# Minibinder variants against a transcriptional regulator

The target was a protein annotated as Transcriptional regulator (Modular protein), possibly a single domain of it.

Target sequence: MSDLAAALDVVGARWALLIVEQLLDGPQRYGDLQRALGVPTNMLAIRLRELEDAGVLARLPLRHNTRAYALTERGLALRESIQALGTWAAAGRPAYSTPPNSEVTEPSTKTS

Starting binder sequence: MEYTREEYERMSDEELERYLEEFIRREEGRLSEEEREGLRRLRRLAERAGREGREYALRTGRVILVESAAYAPEKAEEGLLYYLRAIFAVGRPR

All structures and binding outcomes reported here were predicted by computation, and none came from an assay.

Step 1. The starting binder, which served as the first reference, received glutamine in place of Tyr56 and valine in place of Thr60. The predicted interaction with the target was weakened. From binder helix 4, Tyr56 had hydrogen-bonded to the backbone of target Leu23 and Leu71 and nestled among those residues, Leu24, Gly26 and Leu76, while Thr60 had rested on target Pro27. The variant could not be placed reliably. Losing an aromatic ring among leucines was a plausible cost, though the two substitutions were not separated.

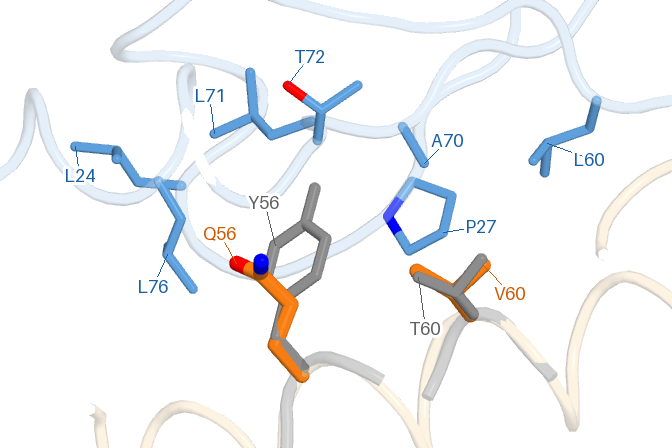
Glutamine in place of Tyr56 and valine in place of Thr60, overlaid on the reference pose near target Leu24, Pro27, Leu71 and Leu76, with old side chains gray, new ones orange and target residues blue. Only one of the repeated predictions is pictured each time, with dashes for its possible hydrogen bonds; the text counts only contacts that most of the models share.

Step 2. Lysine in place of Tyr71 was classified by the prediction as affinity-reducing. The tyrosine, on helix 4, had lain against target Arg63, and no dependable pose emerged for the variant. A positive charge beside that arginine may have been a poor exchange for a neutral ring.

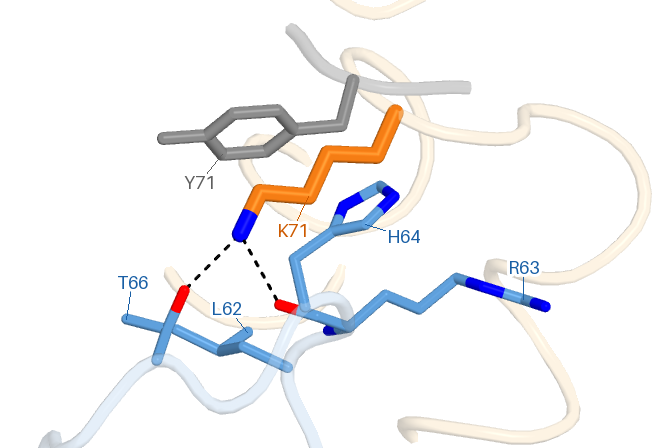
Lysine in place of Tyr71, with target Leu62, Arg63 and His64.

Step 3. With tyrosine in place of Glu67 and leucine in place of Lys75, the binder was predicted to be looser than the reference. Glu67, on helix 4, had formed a salt bridge with target Arg29 and touched Leu62, whereas Lys75, on helix 5, had only grazed target Arg63. The new contacts were uncertain, but removal of the salt bridge seemed the likelier cause.

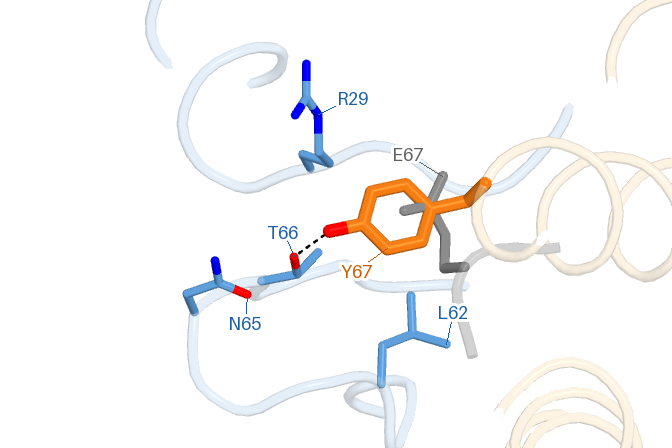
Tyrosine in place of Glu67, with target Arg29 and Leu62.

Step 4. Leucine in place of Lys75 and phenylalanine in place of Tyr82, both on helix 5, had an unfavorable computed effect on binding. Tyr82 had leaned on target Pro61, a contact that phenylalanine could in principle keep, and Lys75 had been marginal. With no trustworthy pose for the variant, the contacts did not explain the loss.

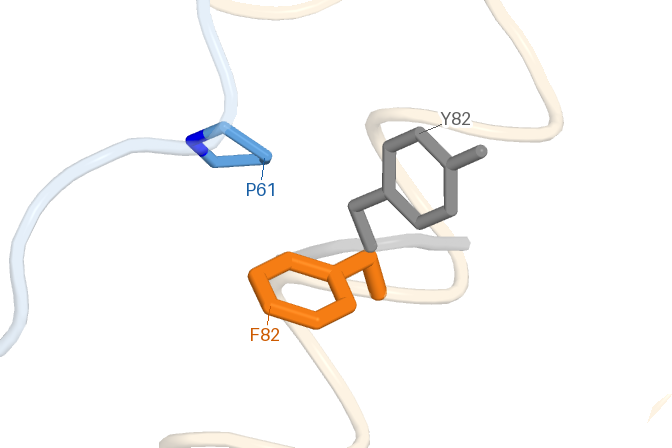
Phenylalanine in place of Tyr82, with target Pro61.

Step 5. Tyrosine in place of Ile64 was predicted to disfavor complex formation. The isoleucine, on helix 4, had fitted against target Leu60 and Pro61. The variant's binding mode was unresolved, but a larger ring with a polar tip may have suited this nonpolar spot poorly.

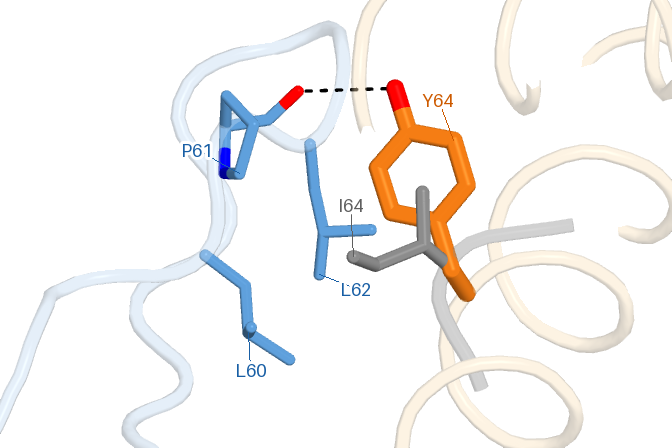
Tyrosine in place of Ile64, with target Leu60, Pro61 and Leu62.

Step 6. In the variant with valine in place of Leu39 and glutamate in place of Tyr71, the modelled interaction was preserved at about the same strength. Position 39, on helix 3, made no lasting target contact in either form. Glu71 lay against target Arg63 as the tyrosine had, while binder Ile64 lost contact with target Pro61. Alongside step 2, this suggested that an acid was better tolerated here than lysine. Neither substitution was kept.

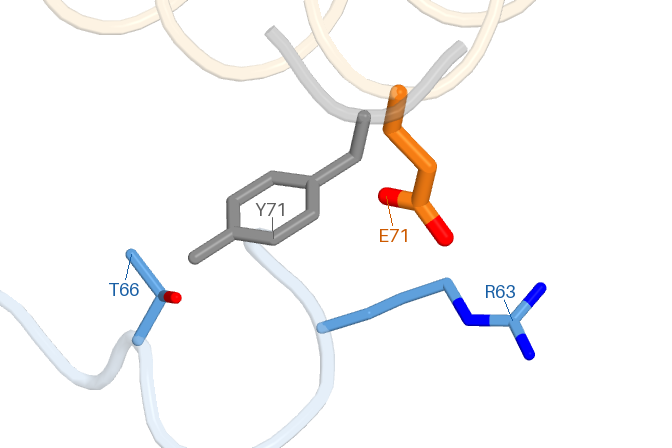
Glutamate in place of Tyr71, with target Arg63 and Thr66.

Step 7. The mutant with glutamine in place of Ile64 and histidine in place of Tyr83 was predicted to be strongly affinity-reducing. Both original residues had covered target Leu60 and Pro61, from helices 4 and 5 respectively. No reliable pose was obtained. Making both more polar probably stripped this patch of its hydrophobic partners, although the share of each was unknown.

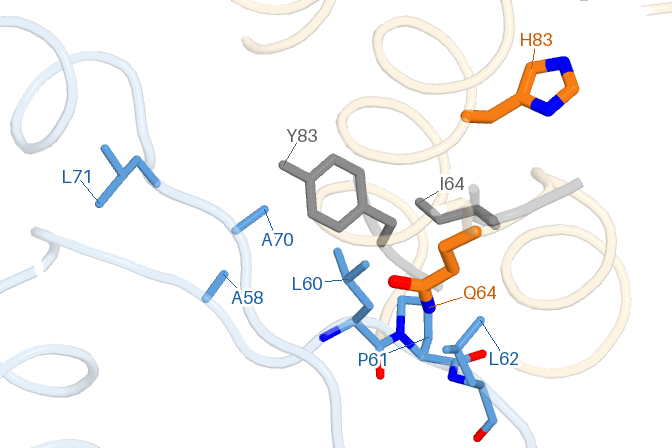
Glutamine in place of Ile64 and histidine in place of Tyr83, overlaid on the reference pose near target Leu60 and Pro61.

Step 8. Tryptophan in place of Glu67 gave a binder expected to hold more loosely than the reference. Its position on the target was uncertain, but a bulky neutral ring could not have kept the salt bridge to target Arg29. As a lone substitution, it supported the reading of step 3 that this site preferred glutamate to an aromatic residue.

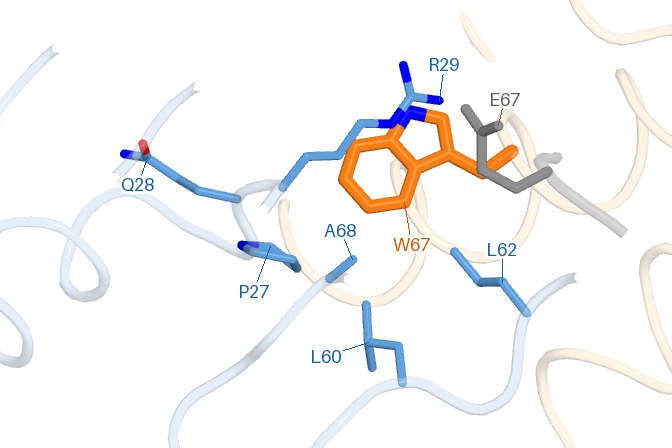
Tryptophan in place of Glu67, with target Pro27, Arg29, Leu60 and Leu62.

Step 9. For phenylalanine in place of Val63, the predicted effect on binding was strongly favorable. The valine, on helix 4, had reached only target Pro27, whereas the ring spanned Pro27, Gln28, Leu60 and Ala68, probably filling a largely nonpolar space left open before. The pose shifted: binder Glu52 met target Leu76, Arg59 formed a salt bridge with target Asp25, and Tyr82 met target Leu62. Binder Ile64, Glu67 and Tyr71 lost their respective contacts with target Pro61, Leu62 and Arg63. This variant became the reference.

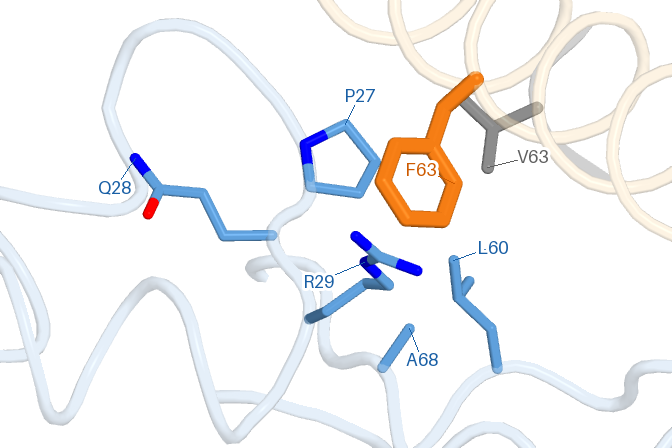
Phenylalanine in place of Val63, with target Pro27, Gln28, Leu60 and Ala68.

Step 10. Methionine in place of Leu45, together with glycine in place of Phe88, was predicted to favor complex formation. In the reference, Leu45 on helix 3 had no stable target contact, but the longer, flexible methionine reached target Glu73 and Leu76. Position 88, on helix 5, stayed off the target, making Met45 the likelier, though unproven, contributor. Among other changes, binder Arg44 gained a salt bridge to target Glu73, binder Glu67 and Tyr71 regained their earlier contacts, and the bridge to target Asp25 was lost. Both substitutions entered the reference.

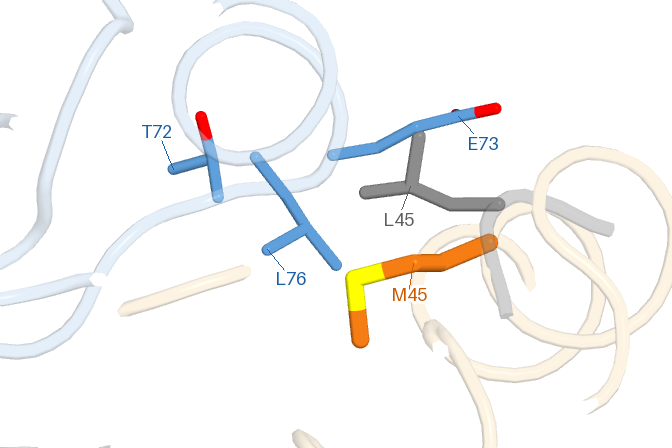
Methionine in place of Leu45 near target Glu73 and Leu76, with the previous binder overlaid on the new pose.

Step 11. In the variant with arginine in place of both Tyr56 and Tyr71, the computed interaction was greatly weakened. Arg56 gave up the tyrosine's backbone hydrogen bonds and leucine contacts, touching target Asp25 and bringing its positive charge near target Arg79. Arg71 kept contact with target Arg63, added Leu62 and hydrogen-bonded to the Pro61 backbone. Salt bridges to target Glu73 were also rearranged, but position 56 appeared to be the main liability.

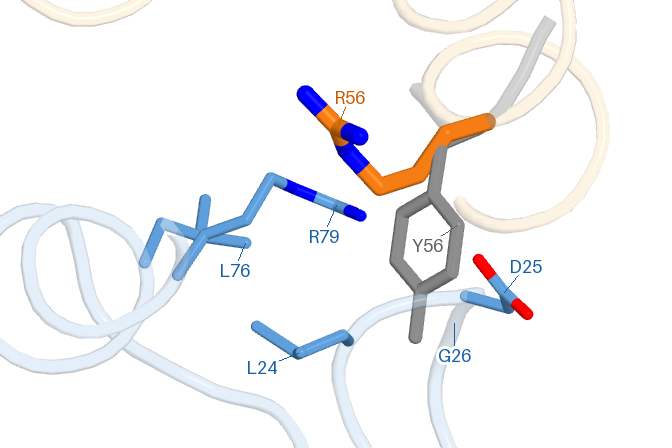
Arginine in place of Tyr56 near target Asp25, Leu76 and Arg79, with the previous binder overlaid on the new pose.

Step 12. Arginine in place of Tyr56, paired with histidine in place of Ser68, was classified as strongly affinity-reducing in the prediction. The pose shifted, and Arg56 touched target Leu76 but again lacked the backbone hydrogen bonds and sat near target Arg79. Unlike the serine, His68 on helix 4 engaged target Leu62, Arg63 and His64, with a hydrogen bond to the Arg63 backbone. These additions apparently could not make up for the missing tyrosine.

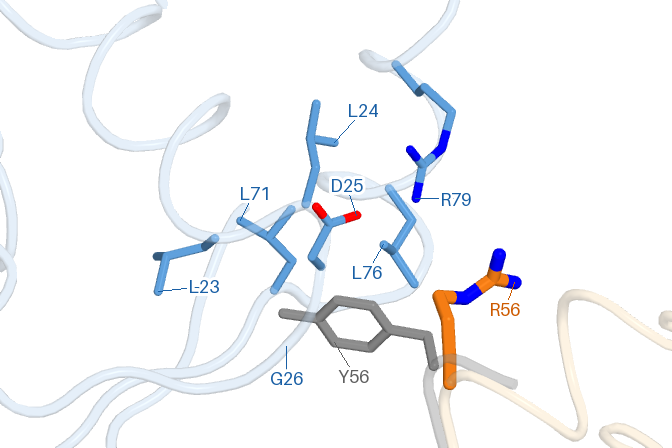
Arginine in place of Tyr56, with target Leu23, Leu71, Leu76 and Arg79.

Step 13. With methionine in place of Tyr56 and aspartate in place of Glu67, the binder was modelled as far looser than the reference. Asp67 retained the salt bridge to target Arg29 and the contact with Leu62. Met56 still touched target Leu24, Gly26 and Leu76, but lost both packing and hydrogen bonds at Leu23 and Leu71. This suggested that hydrophobicity alone was insufficient at position 56, although a cost from the shorter acid could not be excluded.

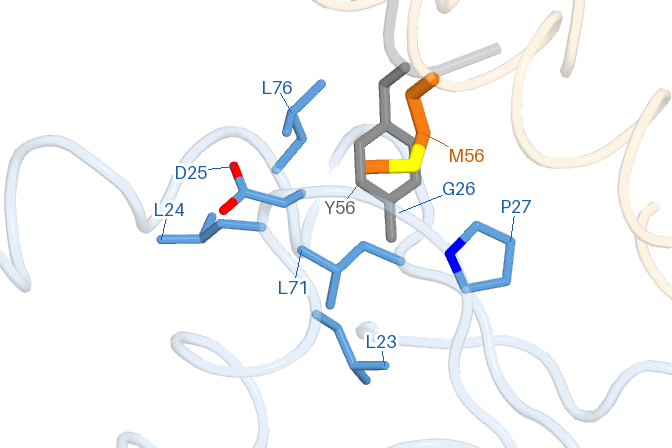
Methionine in place of Tyr56, with target Leu23, Leu24, Gly26, Leu71 and Leu76.

Step 14. Leucine in place of Met45 and glutamine in place of Glu67 had an unfavorable predicted effect on binding. Leu45 kept contact with target Glu73 but no longer reached Leu76. Gln67 remained against target Leu62, offering Arg29 a neutral hydrogen bond instead of a salt bridge. Either the shorter reach or the missing charge could have accounted for the decline.

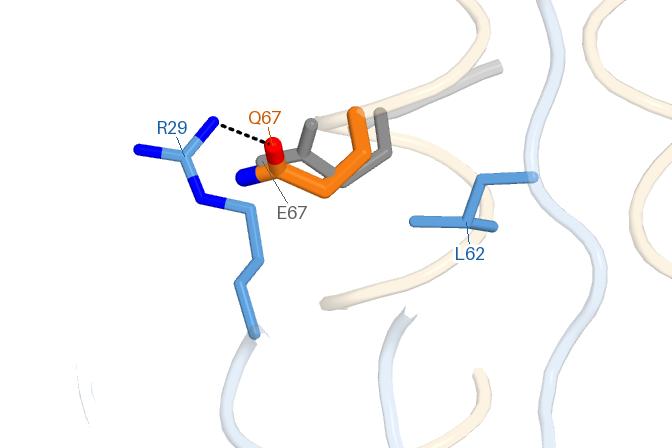
Glutamine in place of Glu67, with target Arg29 and Leu62.

Step 15. Valine in place of Thr60, with asparagine in place of Ile87, was expected from the modelling to disfavor complex formation. Val60 sat on target Pro27 just as threonine had. Ile87, on helix 5, had only brushed target Ala58 and Thr72, and asparagine made no persistent contact. These local changes explained little. Contacts elsewhere were both gained and lost, with binder Ile64 leaving target Leu60, so the effect may have been indirect.

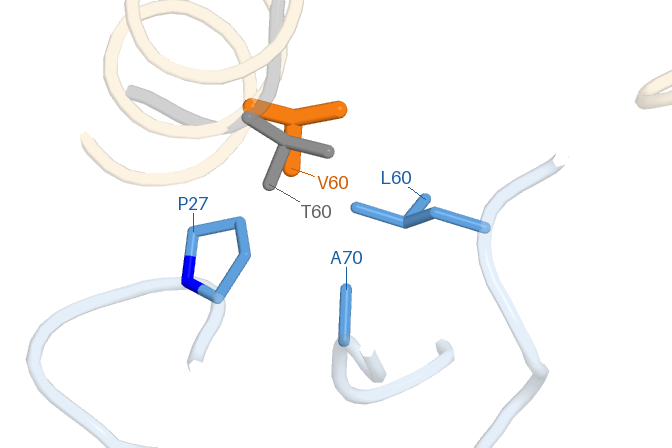
Valine in place of Thr60, with target Pro27, Leu60 and Ala70.

Step 16. In the variant with lysine in place of both Arg44 and Gly91, the predicted interaction was essentially preserved. Lys44, on helix 3, dropped the arginine's salt bridge to target Glu73, and loop position 91 had no regular target partner before or after. The lost bridge may have been dispensable, or offset by a new one between binder Glu78 and target Arg63. The reference was unchanged.

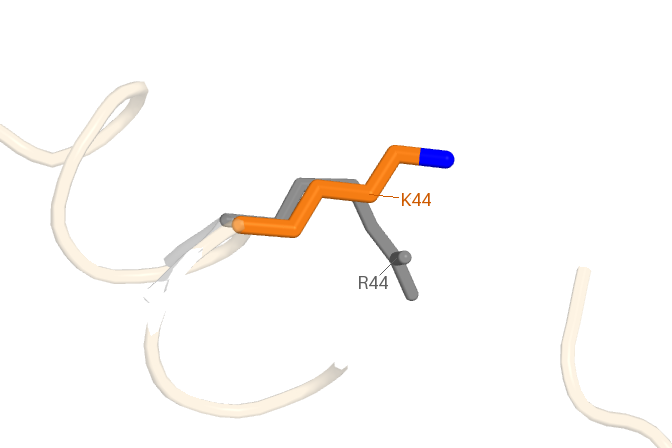
Lysine in place of Arg44, with the previous binder overlaid on the new pose and no target residue near enough to draw.

Step 17. Leucine in place of Ala49 and alanine in place of Gly61 gave a binder predicted to be tighter than the reference. Ala49, on helix 3, had made no consistent contact, whereas leucine extended to target Leu76 and Ala77, plausibly burying more nonpolar surface even as binder Met45 let go of Leu76. Ala61, like the glycine, did not engage the target, but may have stabilized helix 4. Their contributions were not separated, and both were kept.

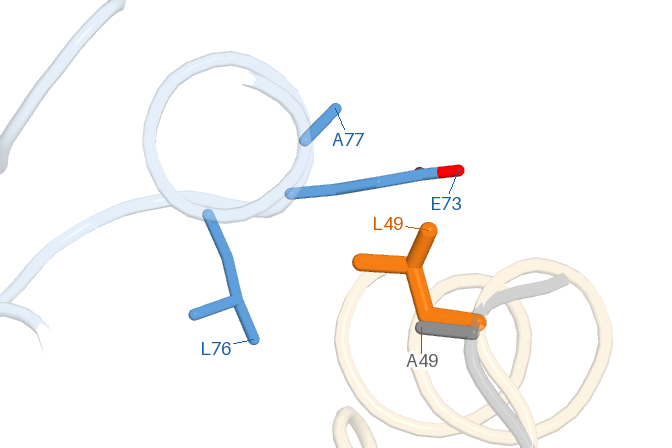
Leucine in place of Ala49, with target Glu73, Leu76 and Ala77.

The best design overall was the variant from step 17, which differed from the start by Met45, Leu49, Ala61, Phe63 and Gly88. Its predicted binding ranked far above that of the starting binder, and its interface was modelled with confidence.

Final binder sequence: MEYTREEYERMSDEELERYLEEFIRREEGRLSEEEREGLRRLRRMAERLGREGREYALRTARFILVESAAYAPEKAEEGLLYYLRAIGAVGRPR

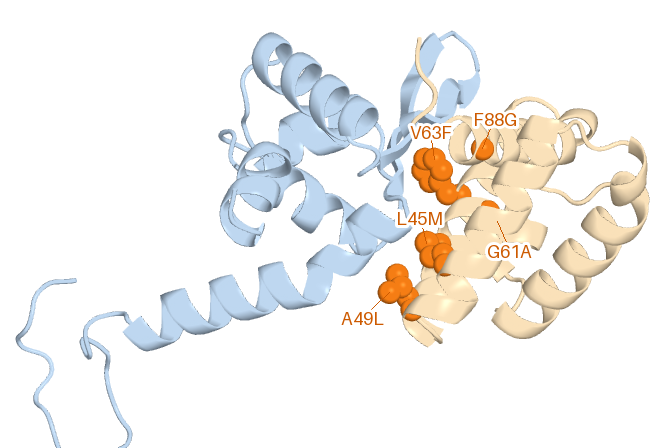
The final complex, with the target pale blue, the binder pale orange and side chains that differ from the start as orange spheres.

The predictions favored an interface carried by binder helix 4. Position 56 called for tyrosine, with a ring to lie among the target's leucines and a hydroxyl to bond to the backbone of Leu23 and Leu71. Phenylalanine at 63, over target Pro27 and Ala68, gave the only large gain traceable to a single substitution. Position 64 was best served by an aliphatic residue against target Leu60, supported by binder Tyr83, and position 67 by glutamate facing target Arg29. On helix 3, the favored designs carried long nonpolar side chains at 45 and 49, reaching the target helix at Glu73, Leu76 and Ala77, although each arrived with a second substitution.

The predictions argued against tyrosine at 64, an aromatic residue at 67 and lysine at 71. On the evidence of paired substitutions, they also disfavored glutamine at 64 or 67 and, above all, giving up Tyr56: every variant without it was predicted to bind less well, even when it gained contacts elsewhere.